# Side-chain requirements for a minibinder against a bacterial four-helix bundle copper-binding protein

This site on a bacterial four-helix bundle copper-binding protein is a mostly helical surface where alanines and phenylalanines lie among charged and polar side chains. A binder must cover nonpolar surface while leaving polar groups either paired or exposed to water.

Target sequence: MKSGYEECIKACRECLEACNHCFDKCLMEEEAGMMAECIRLDRECAEMCGYAIQAMTRNSPYAEDICQLCAKVCEACGNECSQHKHDHCQFCAESCFACAEACRKMAS

Starting minibinder, 90 residues: SSEEAEKMVKVHERHYEEFLEMLKKAGLSEEDAKEMLEKLKKIIEEMEGVREFFRKVIELGWEFADKYGPEVIKLLMRIYFFIKKEAKNQ

All structures and outcomes here are computed, and none is measured in an experiment. Each candidate applies its swaps to the current lead, the best binder so far.

## 1. D66L

Asp66, on binder helix 3, only grazes target Lys85. Leucine here is predicted to be strongly deleterious, and the binder cannot be reliably placed. So slight a contact hardly explains this, although losing a negative charge near the lysine may contribute.

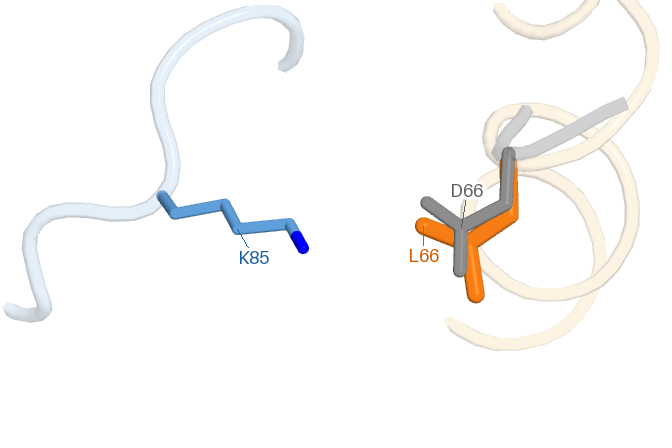
D66L near target Lys85, overlaid on the earlier pose, with the old side chain gray, the new one orange and target residues blue. The close-ups each come from a single predicted structure, whose polar contacts are dashed; a bond that most other predictions lack is treated as absent in the text.

## 2. R51P+I58S

In helix 3, Arg51 forms a salt bridge with target Glu14, touches Phe91 and hydrogen-bonds to Ser95, while Ile58 rests on target Ala93, Glu94 and Phe97. The pair is predicted to be strongly deleterious, leaving no dependable binding mode. Proline may distort the helix and serine may leave nonpolar surface uncovered, but this candidate cannot separate the two.

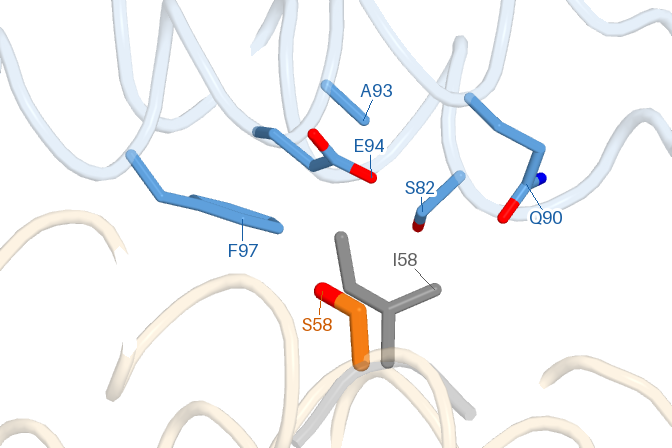
I58S on the earlier pose, with target Ala93, Glu94 and Phe97.

## 3. F54Q

Phe54, also on helix 3, lies across target Phe97, Ala98 and Glu101. The prediction for glutamine is strongly deleterious, with the complex left unresolved. A flexible amide is probably a poor substitute for a broad nonpolar ring.

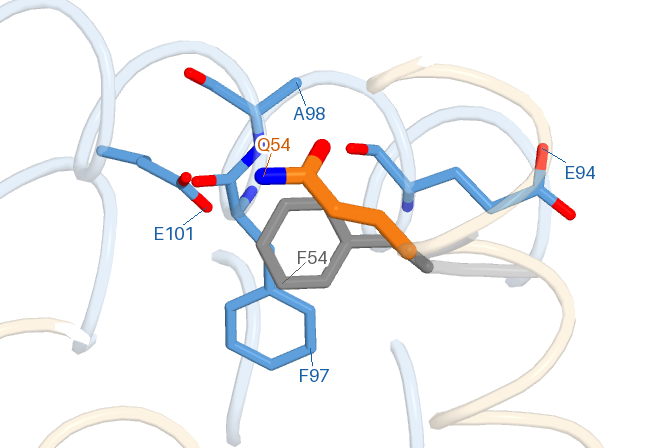
F54Q on the earlier pose, with target Phe97, Ala98 and Glu101.

## 4. W62F+D66Q

Binder Trp62 hydrogen-bonds to the backbone of target Ser82 and leans on Gln83 and Lys85, the lysine that binder Asp66 grazes. Together the swaps are predicted to be strongly deleterious, and no reliable placement emerges. Phenylalanine lacks the indole hydrogen-bond donor and glutamine lacks the charge, so either could be responsible.

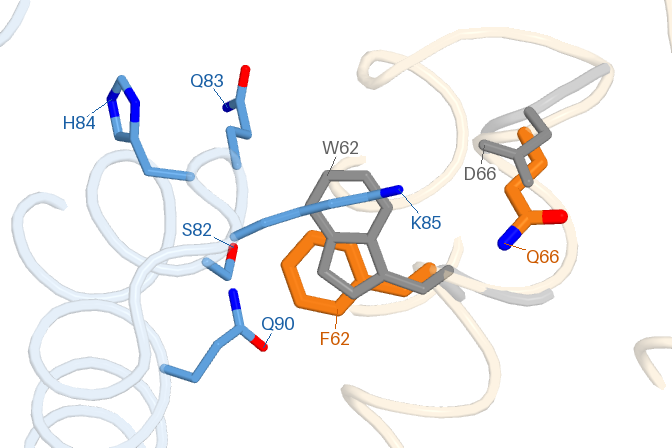
W62F+D66Q on the earlier pose, with target Ser82, Gln83 and Lys85.

## 5. I58K

This candidate changes only Ile58, which covers target Ala93, Glu94 and Phe97. Lysine is predicted to be strongly deleterious, and the binder's position becomes uncertain. The cost of burying a charge likely outweighs any attraction to Glu94.

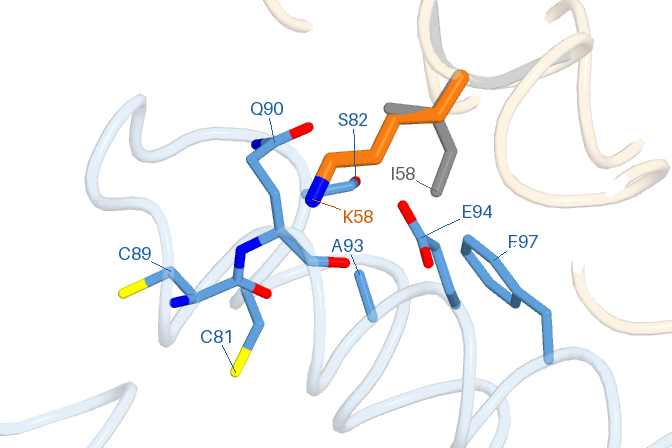
I58K on the earlier pose, with target Ala93, Glu94 and Phe97.

## 6. K88E

Lys88, near the end of binder helix 4, touches the target's terminal Ser108. Reversing its charge is predicted to be neutral. Glu88 has no persistent partner, while binder Trp62 gains contact with target His84 and binder Phe81 with target Arg104. The lysine appears dispensable, and the starting design remains the current lead.

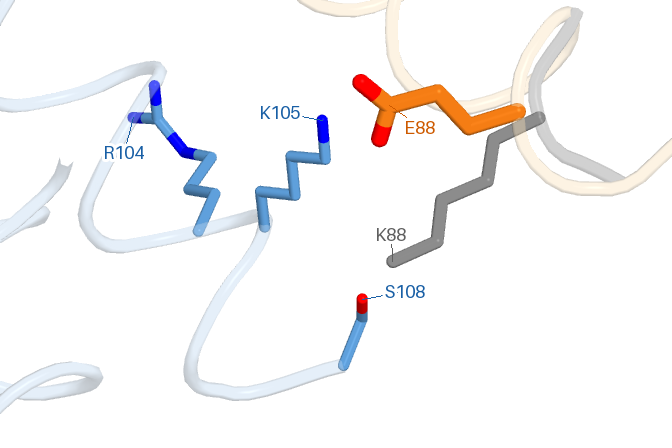
K88E with target Arg104, Lys105 and Ser108.

## 7. K84M

Lys84 of helix 4 lies against target Glu101 and forms a salt bridge with it. Methionine is predicted to be beneficial. It keeps the contact with Glu101 and reaches target Arg104. Elsewhere, binder Glu4 pairs with target Lys105 and binder Phe81 meets target Ala100.

An uncharged chain may suit this mixed-charge spot because it can lie along the aliphatic parts of both glutamate and arginine, whereas lysine would repel the arginine. K84M is carried forward.

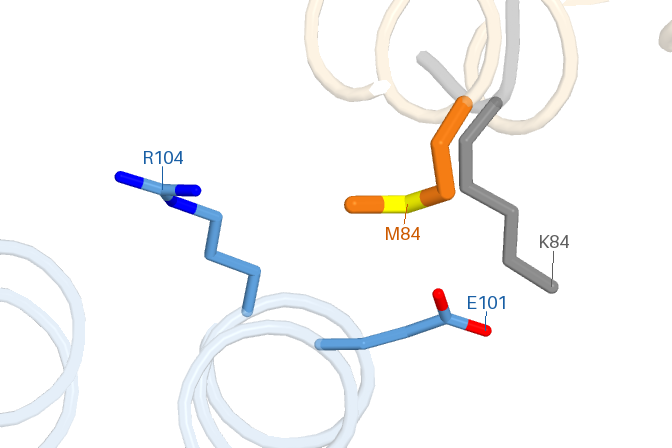
K84M with target Glu101 and Arg104.

## 8. E4D

Glu4, on helix 1, now bridges to target Lys105 but also sits near the like charge of target Glu101. Shortening it to aspartate gives a neutral prediction. Asp4 only brushes Lys105, suggesting that the bridge contributes little or that reduced repulsion offsets its loss. The current lead keeps Glu4.

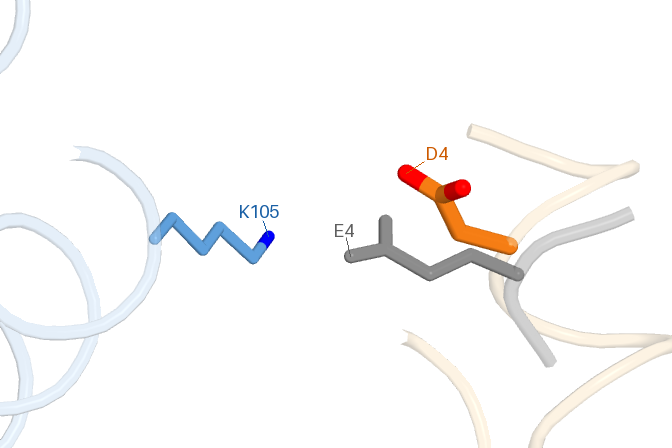
E4D with target Lys105.

## 9. F81I

From helix 4, Phe81 spans target Glu75, Phe97, Ala100 and Glu101. This swap is predicted to be strongly deleterious. Isoleucine reaches only Glu75, and neighboring binder Tyr80 loses its contact and hydrogen bond with Glu101. Binder Arg51 also switches from target Glu94, its partner in the current lead, to Glu14. The smaller, branched side chain apparently cannot fill the ring's space.

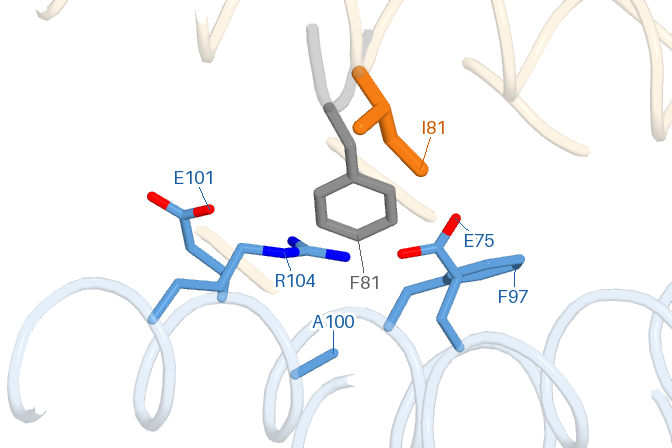
F81I with target Glu75, Phe97, Ala100 and Glu101.

## 10. F54V

Valine replaces the Phe54 ring that covers target Phe97, Ala98 and Glu101. The predicted effect is strongly deleterious. Val54 retains only Phe97, and binder Ile58 loses touch with target Ser82. Nonpolar character alone seems insufficient without the ring's reach.

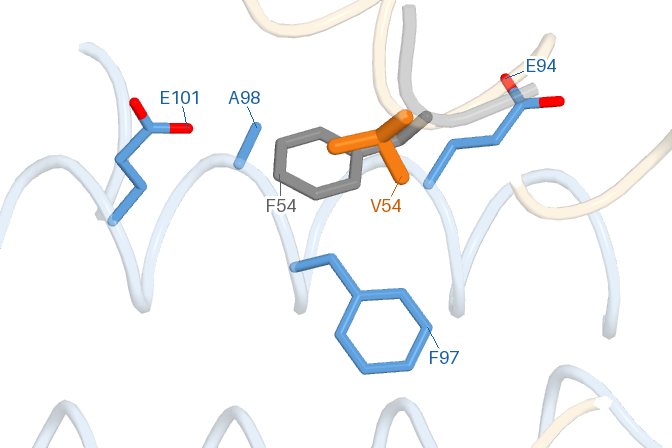
F54V with target Phe97, Ala98 and Glu101.

## 11. F54I

Isoleucine, one carbon larger than valine, takes the place of Phe54 over target Phe97, Ala98 and Glu101. It too is predicted to be strongly deleterious. It touches Phe97 and Ala98 but misses Glu101, which suggests that the position needs a longer, flatter side chain.

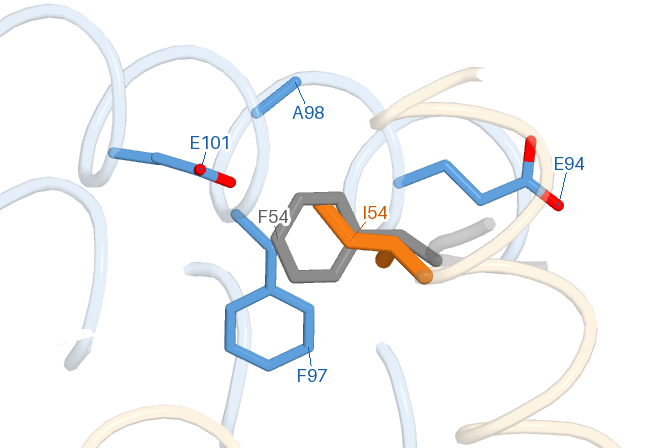
F54I with target Phe97, Ala98 and Glu101.

## 12. K74M

Lys74 of helix 4 rests against target Asn79. Here methionine is predicted to be strongly deleterious, with no trustworthy model of the complex. The original contact does not explain so large an effect, but the result at binder position 84 evidently does not extend to every interface lysine.

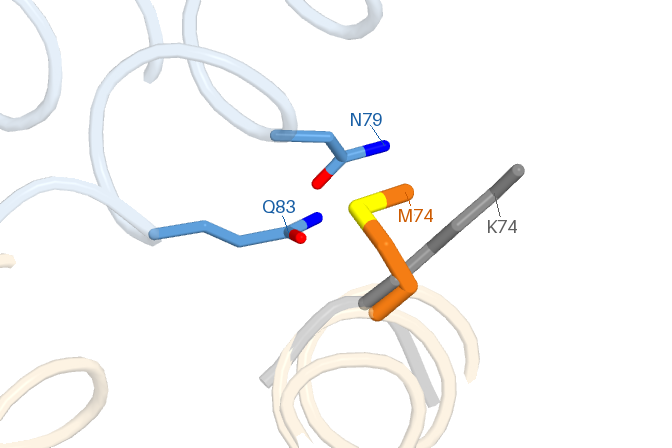
K74M on the earlier pose, with target Asn79 and Gln83.

## 13. V50N+K88E

Val50 of helix 3 contacts target Ala98, and binder Lys88 contacts target Ser108. The combination is predicted to be beneficial. Asn50 only skims Ala98, while Glu88 hydrogen-bonds to Ser108. Binder Trp62 gains a hydrogen bond to target Gln90, and binder Arg51 loses its bond to target Ser95.

The new polar contacts may account for the gain. K88E alone is neutral in the starting design, but that background lacks Met84, so neither swap can be credited separately. Both enter the current lead.

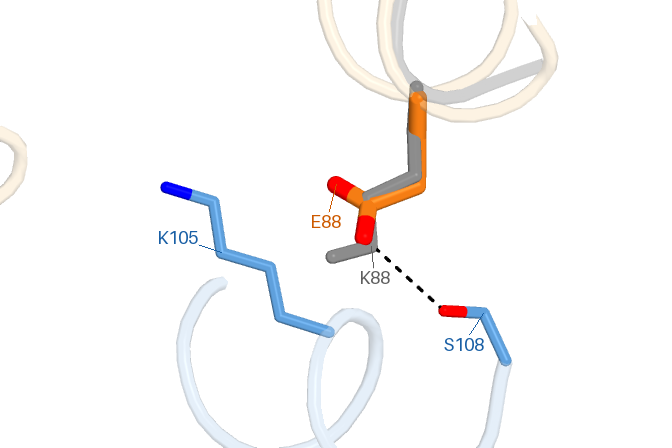
K88E with target Lys105 and Ser108.

## 14. E88W

Binder Glu88, hydrogen-bonded to target Ser108, now becomes tryptophan. A beneficial effect is predicted. Trp88 also bonds to Ser108, and it both lies against target Lys105 and hydrogen-bonds to that residue's backbone. The large indole probably helps by covering the end of the target helix while preserving polar contact. This candidate becomes the current lead.

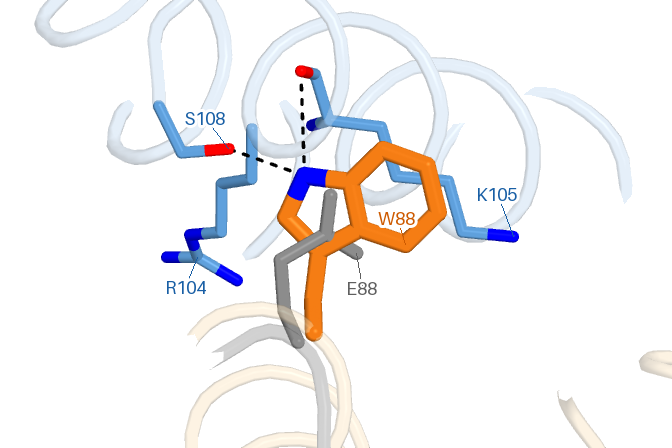
E88W with target Arg104, Lys105 and Ser108.

## 15. F54Y

This swap adds a hydroxyl to Phe54, which sits on target Phe97, Ala98 and Glu101. It is predicted to be strongly deleterious. Tyr54 keeps those contacts and even hydrogen-bonds to Glu101, but binder Tyr80 no longer rests against Glu101, and binder Phe81 loses target Ala100. Accommodating and desolvating the hydroxyl may cost more than its bond returns.

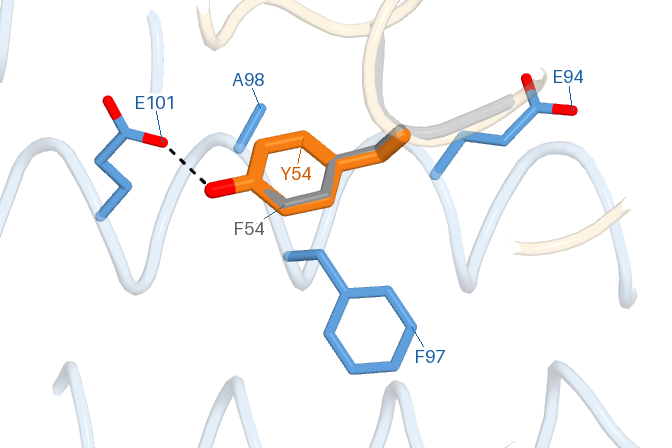
F54Y with target Phe97, Ala98 and Glu101.

## 16. I58Q+W62E

Binder Ile58 touches target Ser82, Ala93, Glu94 and Phe97. Binder Trp62 bonds to the target's Ser82 backbone and Gln90 and contacts Gln83 and Lys85. Replacing both is predicted to be strongly deleterious, and no convincing complex forms. Loss of nonpolar bulk along helix 3 is a likely cause, though each swap's share is unknown.

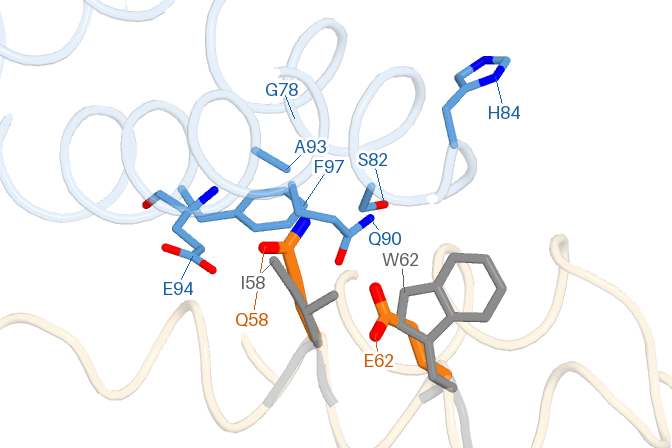
I58Q+W62E on the earlier pose, with target Ser82, Gln90, Ala93 and Phe97.

## 17. F54M+I58Q

Binder Phe54 and Ile58, a helical turn apart, both contact target Phe97, as well as Ala98 and Ala93 respectively. The prediction is strongly deleterious, with no settled binding mode. Both swaps plausibly loosen the cover over Phe97, but neither is tested alone.

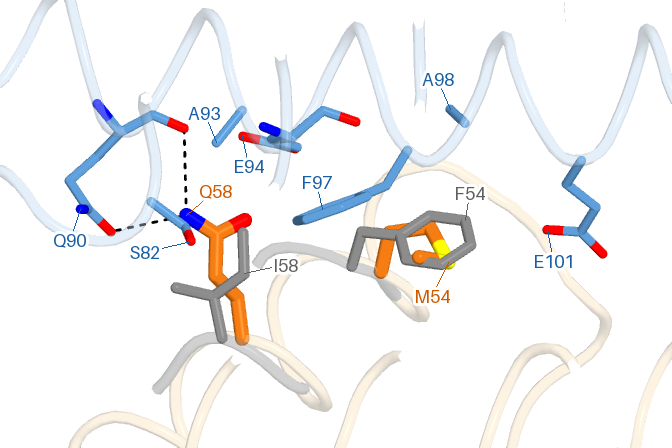
F54M+I58Q with target Ala93, Phe97 and Ala98.

## 18. R51P

In the current lead, Arg51 lies against target Phe91 and Glu94 and forms a salt bridge with the latter. Proline is predicted to be strongly deleterious. It makes no lasting target contact, the binder shifts, and binder Trp62 loses its bond to target Gln90. Lost arginine contacts and a distorted helix 3 could both contribute, since proline lacks the backbone NH that helical hydrogen bonding uses.

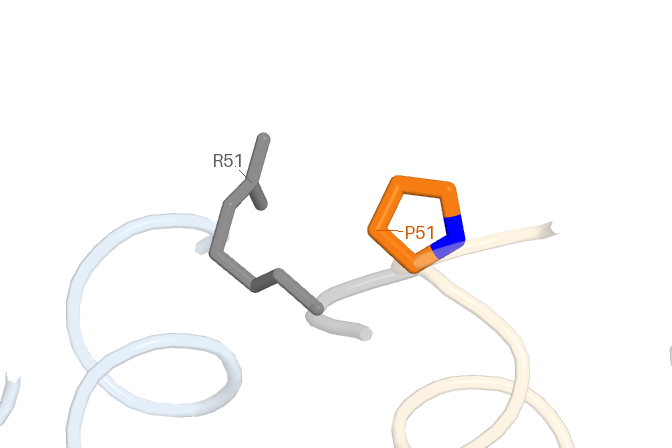
R51P with the old binder overlaid on the new pose and no target residue close enough to draw.

## 19. F81E

Glutamate replaces binder Phe81, whose ring meets target Glu75, Phe97, Ala100 and Glu101. The swap is predicted to be strongly deleterious, and the binder cannot be positioned with confidence. It probably both uncovers nonpolar surface and introduces repulsion from the target's glutamates.

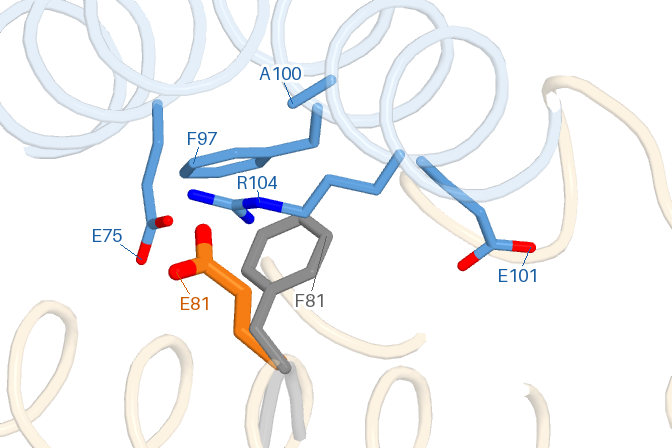
F81E on the earlier pose, with target Glu75, Phe97, Ala100 and Glu101.

## The final design and what the target favors

The best design is candidate 14, which carries V50N+K84M+K88W relative to the start. It ranks far above the starting design, and its interface is predicted with confidence.

Final sequence: SSEEAEKMVKVHERHYEEFLEMLKKAGLSEEDAKEMLEKLKKIIEEMEGNREFFRKVIELGWEFADKYGPEVIKLLMRIYFFIMKEAWNQ

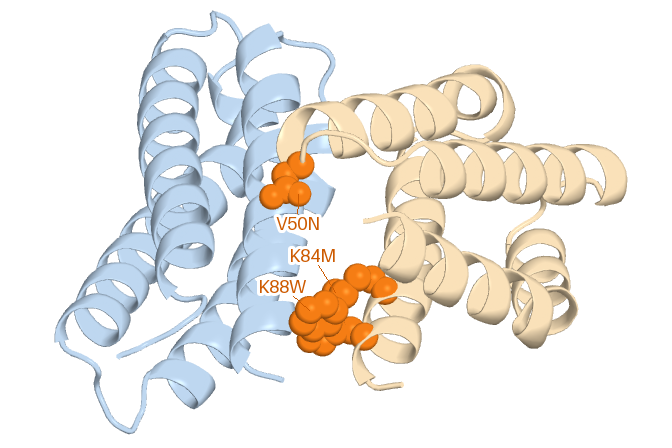
The final complex, with the target pale blue, the binder pale orange and the side chains that differ from the start as orange spheres.

The predictions favor a closely fitted nonpolar cover over target Phe97 and the nearby alanines, supplied by binder Phe54, Ile58 and Phe81. Phenylalanine outperforms every alternative tried at positions 54 and 81, including tyrosine at 54. Toward the target's C-terminus, they favor uncharged methionine at binder position 84 and tryptophan at 88, where it adds both surface contact and hydrogen bonding.

They also favor retaining binder Arg51, Asp66 and Lys74, although the reasons are less clear. The evidence for Trp62 and Asn50 comes only from paired swaps, and position 4 accepts either acidic residue. The changes to avoid are smaller, polar or charged side chains over target Phe97, proline within binder helix 3, and added hydrogen bonds that come at the expense of neighboring packing.